Engineer: A tryptophan on one of the target's strands marks this site, with acidic loops nearby. The target is a DUF6228 family protein, possibly just one domain of it: MSPRPPEAGAAARLVVRCGNAPGVRVTLGDRRRPDEDTVAFSVRLRGEGLSAKVDDVGLWVWDEDRLPDFFDGLAADVRGWSGERRWTGHRLALSAVFAPGGRVGLTWTVRPRLPAGASWEAALTTWLDAGRQTADLAAGLRGFLGRPYGAA

The starting binder is a nanobody, numbered sequentially along its chain: QVQLQESGGGSVQAGGSLKLSCAASGRTFDIYSIGWFRQAPGQDREFVATIFWTGSTAYADSVKGRFTISRDNAKNTGYLQMNSLKPEDTAVYYCAAGAGIMSKTEKFYDYWGQGTQVTVSS

This is the structural model for those sequences.
Amino acid sequence: MSPRPPEAGAAARLVVRCGNAPGVRVTLGDRRRPDEDTVAFSVRLRGEGLSAKVDDVGLWVWDEDRLPDFFDGLAADVRGWSGERRWTGHRLALSAVFAPGGRVGLTWTVRPRLPAGASWEAALTTWLDAGRQTADLAAGLRGFLGRPYGAA
Amino acid sequence: QVQLQESGGGSVQAGGSLKLSCAASGRTFDIYSIGWFRQAPGQDREFVATIFWTGSTAYADSVKGRFTISRDNAKNTGYLQMNSLKPEDTAVYYCAAGAGIMSKTEKFYDYWGQGTQVTVSS
């Protein structure tokens, strides 16, 4: 007896690689629905000397400040923006800057809660070309999250 | 760190009302939810209601129309108005805070109070 298949269009994972440094990457995986209004997934940061994973990043599907909309916005602004764009959620925060040469620096910050008041935080910046790479990321995220975030 | 303290629990006759408070102290979050969960003896802890800093709310079906969750962001305090109480509402009520999320699933709430007893007599 097979487990229930994932939602149509949902990808098993999303891998975001830093331009010109393919060993620097962020992986989203383990997508699931702990309840009807929550999507949960893991986030792993990998780079030289860094390996960090947070197992339960959660999204409330009715949030007004939606993670897919944040990435859509980055993809839409191919000519750039000034300053920093931010998204803050559960155990994950994102910051994006636009640099000369049409490059987007996307910083992934993860911060799990640990027992007994212990804590750590890790951050990793992936550099993407504005346009194709940011559009691929936005589409990839919607494909990874699935319903209700996916198709149209 | 965030510390949570519940108050307002007690005993009441069926059909009565109570208002619970959840005061948060310590470092505040830019974005957090306040949730209420309850546990009756011998039962799993169950979701009651949650409210996000934007004012968005969600309720368990068993309390819709009877309970109202609210918050005062200036005071870092959440409230649960419980009307038309029934003996099956008897439980220890726990306040919880979720940084960056609201959810009906307790594992997404990072901070918890110690609980306050609510007893509803027939």

Analyst: All structures and outcomes here are computed, and none comes from an experiment. The binder relies mostly on CDR3, which meets the strands around the target's Trp60, the acidic loop from Asp35 to Asp37, and the loops carrying His90 and Arg113.

Engineer: What does I101L, in CDR3, do?

Analyst: Predicted affinity falls. The binder's Ile101 rests against the target's Gly58, Leu59 and His90, while the leucine variant has no reliable pose. Leucine is the same size but branches farther from the backbone, so shape probably matters here.

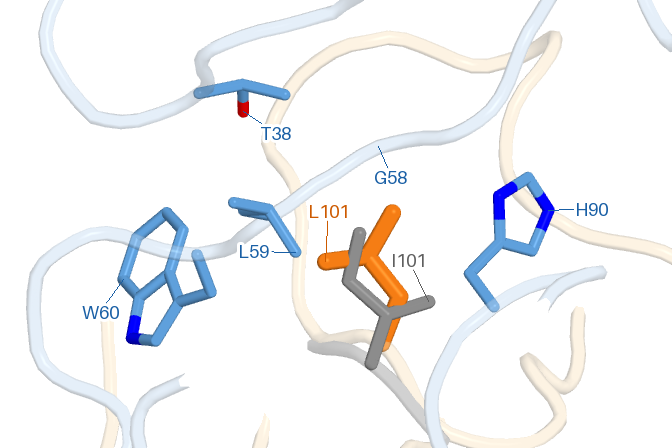
I101L beside the target's Gly58, Leu59 and His90, with the old side chain gray, the new one orange and target residues blue. Each close-up shows one of several predicted models, with close polar atoms joined by dashes; only those that persist from model to model count as bonds in the text.

Engineer: And I101F+F108Y?

Analyst: It falls sharply, and no dependable pose remains. The binder's Phe108 normally covers the target's Pro34, Thr38, Ala40, Gly58 and His90. A ring at 101 and an added hydroxyl at 108 could each crowd this shared patch, but the step cannot separate them.

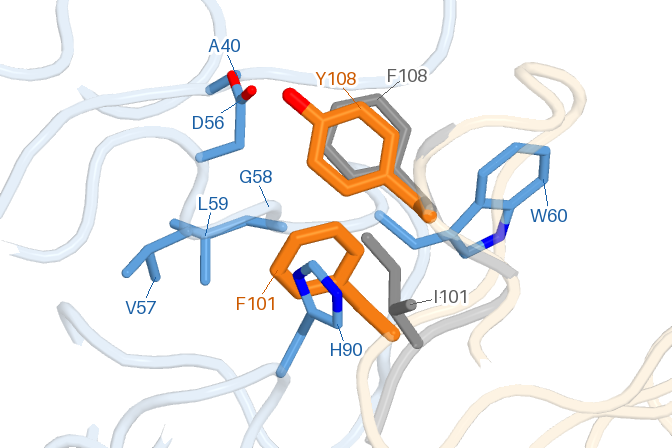
I101F+F108Y laid onto the earlier pose, near the target's Asp56, Gly58 and His90.

Engineer: How does G100P+T105N fare, also in CDR3?

Analyst: Predicted affinity falls a long way, leaving the placement uncertain. The binder's Gly100 makes a backbone-to-backbone hydrogen bond with the target's His90, and its Thr105 bonds to the target's Asp35. Proline lacks an amide hydrogen and restricts the loop, while asparagine repositions the polar group. Either could be responsible.

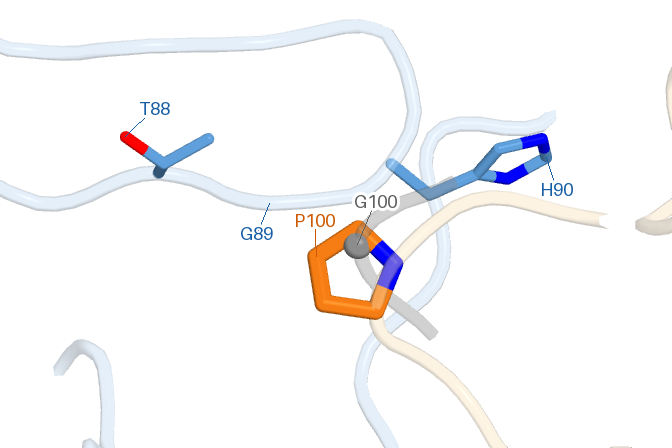
G100P beside the target's Thr88, Gly89 and His90.

Engineer: What about F52W, in CDR2?

Analyst: Predicted affinity rises, and this becomes the baseline. The binder's Phe52 only grazes the target's Asp63, and the tryptophan has no consistent target contact, so contacts don't explain the gain.

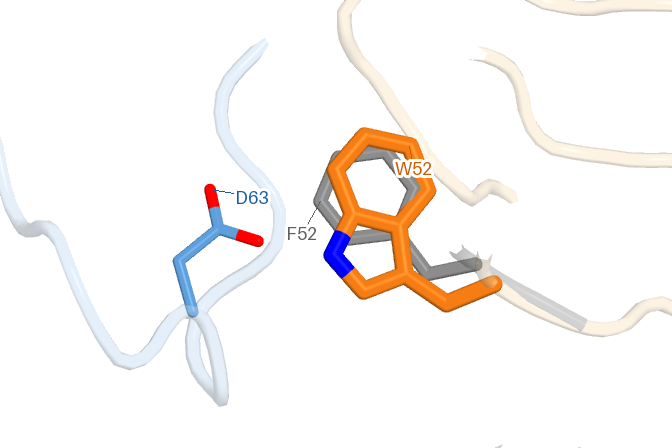
F52W near the target's Asp63.

Engineer: With Trp52 in place, what comes of I101V+M102G?

Analyst: A steep fall in predicted affinity, with no trustworthy pose. Valine shortens the side chain facing the target's Gly58, Leu59 and His90. Glycine removes the methionine lying against the target's Trp60 and makes CDR3 more flexible. Uncovering that ring may be costly, though M102G is not seen alone.

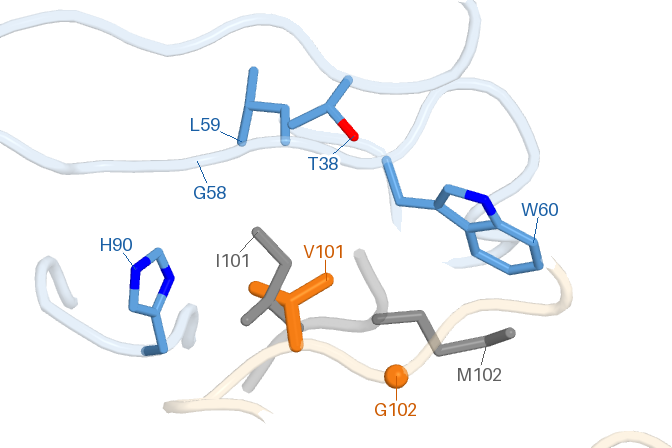
I101V+M102G near the target's Gly58, Leu59, Trp60 and His90.

Engineer: And S103L+Y109R, along the same loop?

Analyst: Predicted affinity falls heavily, and the pose is unresolved. The binder's Ser103 hydrogen-bonds to the target's Asp35 and Thr38, which a leucine side chain cannot do. Its Tyr109 just brushes the target's Arg113, so arginine there might add repulsion.

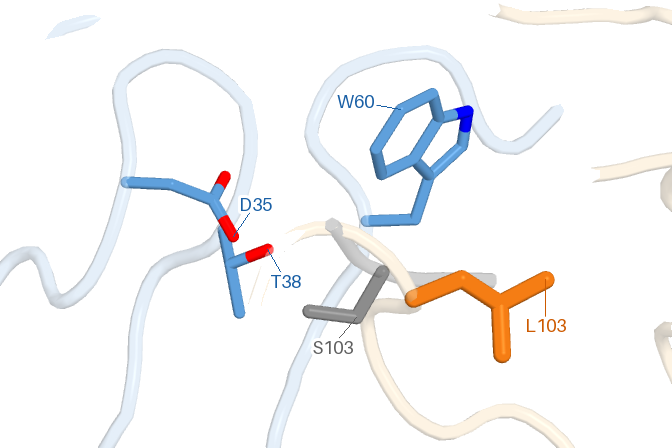
S103L laid onto the earlier pose, beside the target's Asp35, Thr38 and Trp60.

Engineer: What happens with W53Y+G100Y, spanning CDR2 and CDR3?

Analyst: Predicted affinity rises, and both mutations join the baseline. Neither residue at binder position 53 holds a steady target contact. Gly100 by now only skims the target's Gly89 and His90, whereas Tyr100 lies against Thr88 and Gly89. A flat ring suits the backbone that a glycine leaves exposed, a plausible source of the gain, though W53Y may contribute.

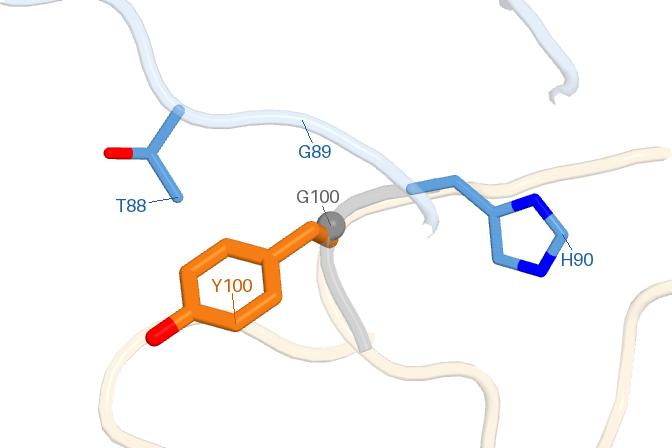
G100Y beside the target's Thr88, Gly89 and His90.

Engineer: How about F108Y+Y109D?

Analyst: The fall in predicted affinity is large, with no credible pose. The hydroxyl at binder position 108 may fit poorly where phenylalanine covers the target's Ala40, Gly58 and their neighbors. Aspartate at 109 gives up a ring, and having the target's Arg113 nearby does not rescue the pair. Tyr108 appears in two large falls, but never by itself.

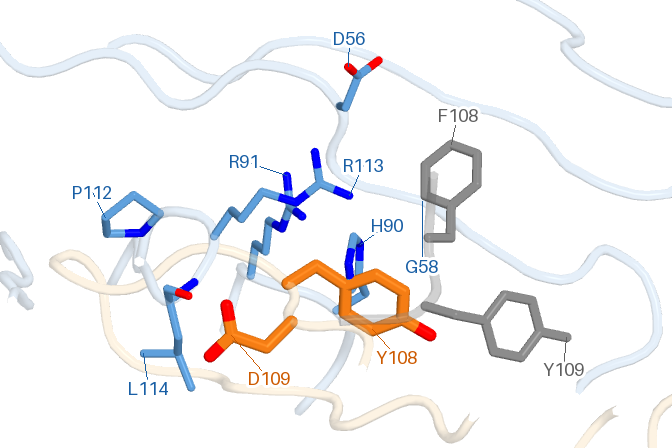
F108Y+Y109D laid onto the earlier pose, near the target's Asp56, Gly58, His90 and Arg113.

Engineer: What does D110G do, late in CDR3?

Analyst: Predicted affinity holds about level, so the baseline keeps Asp110. Its salt bridges to the target's Arg91 and Arg113 disappear, and glycine only grazes Leu114 and Pro115. The binder's Lys107 also stops packing against the target's Asp56. However, Tyr100 gains a backbone hydrogen bond to the target's His90, and Tyr111 settles against Pro115. These may compensate, or the bridges may be worth little in competition with water.

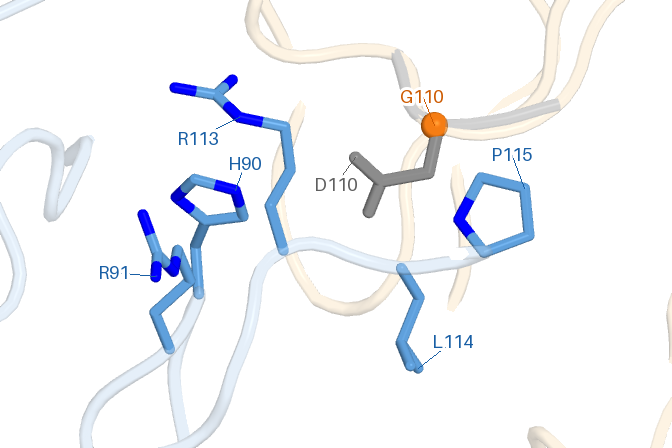
D110G near the target's Arg91, Arg113, Leu114 and Pro115.

Engineer: And S103H?

Analyst: This one mutation makes predicted affinity fall sharply, with no convincing pose. Histidine can form hydrogen bonds, but its ring is probably too bulky for the spot where serine reaches the target's Asp35 and Thr38.

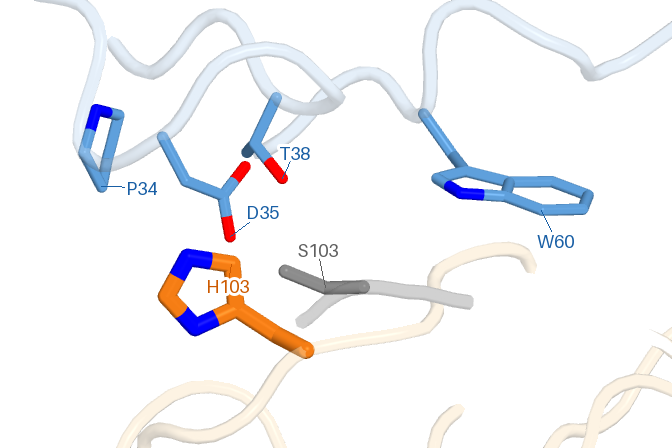
S103H beside the target's Pro34, Asp35, Thr38 and Trp60.

Engineer: What of A99N+S103M, both in CDR3?

Analyst: Predicted affinity falls far, and the pose is again undetermined. The binder's Ala99 has only a glancing contact with the target's His90, and asparagine's effect there is unclear. Methionine cannot replace serine's hydroxyl. Every larger residue at 103 accompanies a large fall, which suggests a tight polar site.

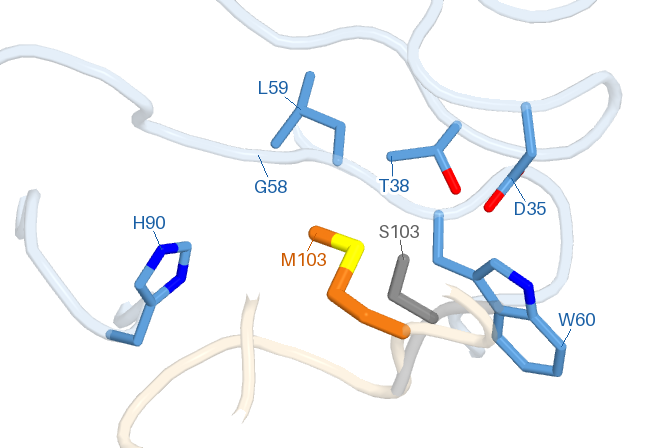
S103M near the target's Asp35, Thr38 and Trp60.

Engineer: How does A99L+K107R come out?

Analyst: Predicted affinity rises, making this the new baseline. The binder's Leu99 reaches the target's Leu114, a hydrophobic contact that alanine lacks. Arg107 keeps lysine's salt bridge with the target's Asp56 and adds packing against Pro34, although it loses a backbone hydrogen bond to Arg113 and stays near the like-charged Arg32. Elsewhere, the binder's Tyr111 meets Pro115, and its Asp110 lets go of Arg91. Extra packing plausibly explains the gain, but neither mutation can claim it alone.

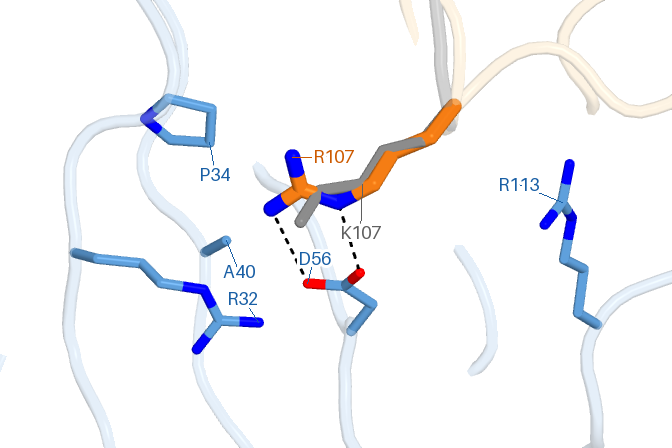
K107R among the target's Arg32, Pro34, Asp56 and Arg113.

Engineer: From there, what does I101V+F108L give?

Analyst: A fall in predicted affinity. The binder's Val101 keeps the target's Gly58 and His90 but loses Leu59. Leu108 keeps Asp56 and His90 and adds a backbone hydrogen bond to His90, but gives up Pro34, Thr38, Ala40 and Gly58. The binder's Lys104 also leaves Trp60 and its Tyr111 leaves Pro115, while Asp110 regains its bridge to Arg91. Shrinking both side chains probably leaves their patch underfilled.

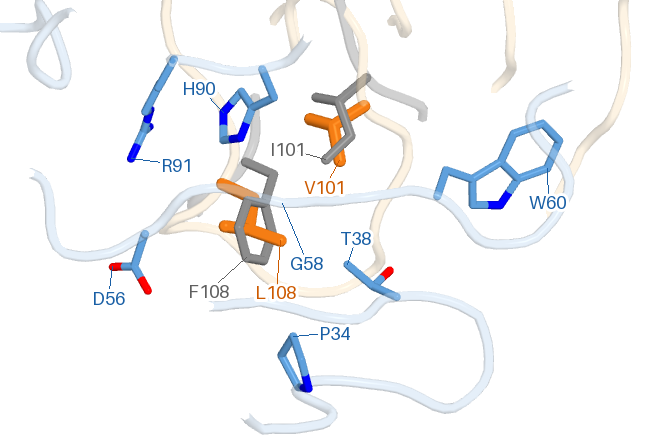
I101V+F108L near the target's Pro34, Thr38, Asp56, Gly58 and His90.

Engineer: And F108L alone?

Analyst: Predicted affinity is essentially unchanged, and the baseline stands. Leucine makes the same trade as in the pair. The binder's Trp52 and Ser56 now touch the target's Trp60 in place of its Ala58, and Tyr100 leans on His90. Meanwhile, Ser103 loses its bond to the target's Thr38, and Lys104 its bridge to Asp37. The interface seems to shift enough to absorb the smaller residue.

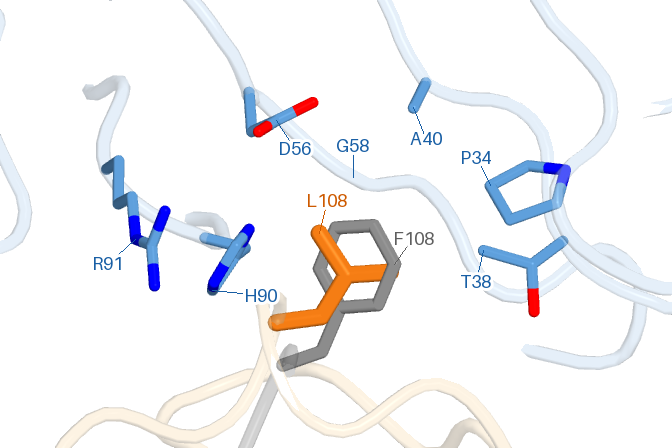
F108L beside the target's Pro34, Thr38, Ala40, Asp56, Gly58 and His90.

Engineer: What about I101V alone?

Analyst: Predicted affinity stays about where it is, so Ile101 remains. Valine retains the target's His90 but loses Gly58 and Leu59. It branches next to the backbone as isoleucine does, which may be why it is tolerated where leucine is not. I101V and F108L thus each cost little separately but lower predicted affinity together.

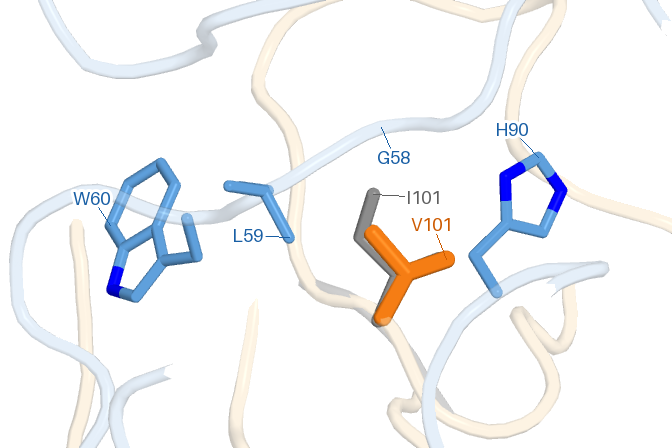
I101V beside the target's Gly58, Leu59, Trp60 and His90.

Engineer: Which design is best overall?

Analyst: The one carrying F52W+W53Y+A99L+G100Y+K107R, with a confidently modelled interface and predicted affinity far above the start: QVQLQESGGGSVQAGGSLKLSCAASGRTFDIYSIGWFRQAPGQDREFVATIWYTGSTAYADSVKGRFTISRDNAKNTGYLQMNSLKPEDTAVYYCAAGLYIMSKTERFYDYWGQGTQVTVSS

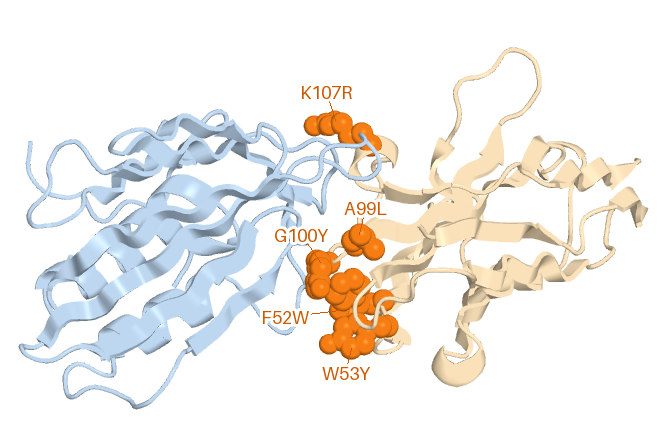
The final complex, with the target pale blue, the binder pale orange and side chains that differ from the start as orange spheres.

Engineer: So what does this target want from a binder?

Analyst: The predictions favor a hydrophobic CDR3 core, with Ile101 and Phe108 over the target's Gly58 and His90, and Met102 against Trp60. Beside it, they favor small, polar Ser103 and Thr105 bonding to the target's Asp35, and positive side chains at 104 and 107 facing Glu36, Asp37 and Asp56.

Around that core, the favored design adds an aromatic ring at binder position 100 against the target's Thr88 and Gly89, and leucine at 99 against Leu114, though each arrives with a partner mutation. Trp52 helps for reasons the contacts leave open, while the salt bridges from Asp110 appear dispensable.

The predictions argue against bulk at 103, leucine at 101, and shrinking 101 and 108 together. Phenylalanine at 101, tyrosine at 108, proline at 100 and glycine at 102 are also suspect, but only on the evidence of paired mutations.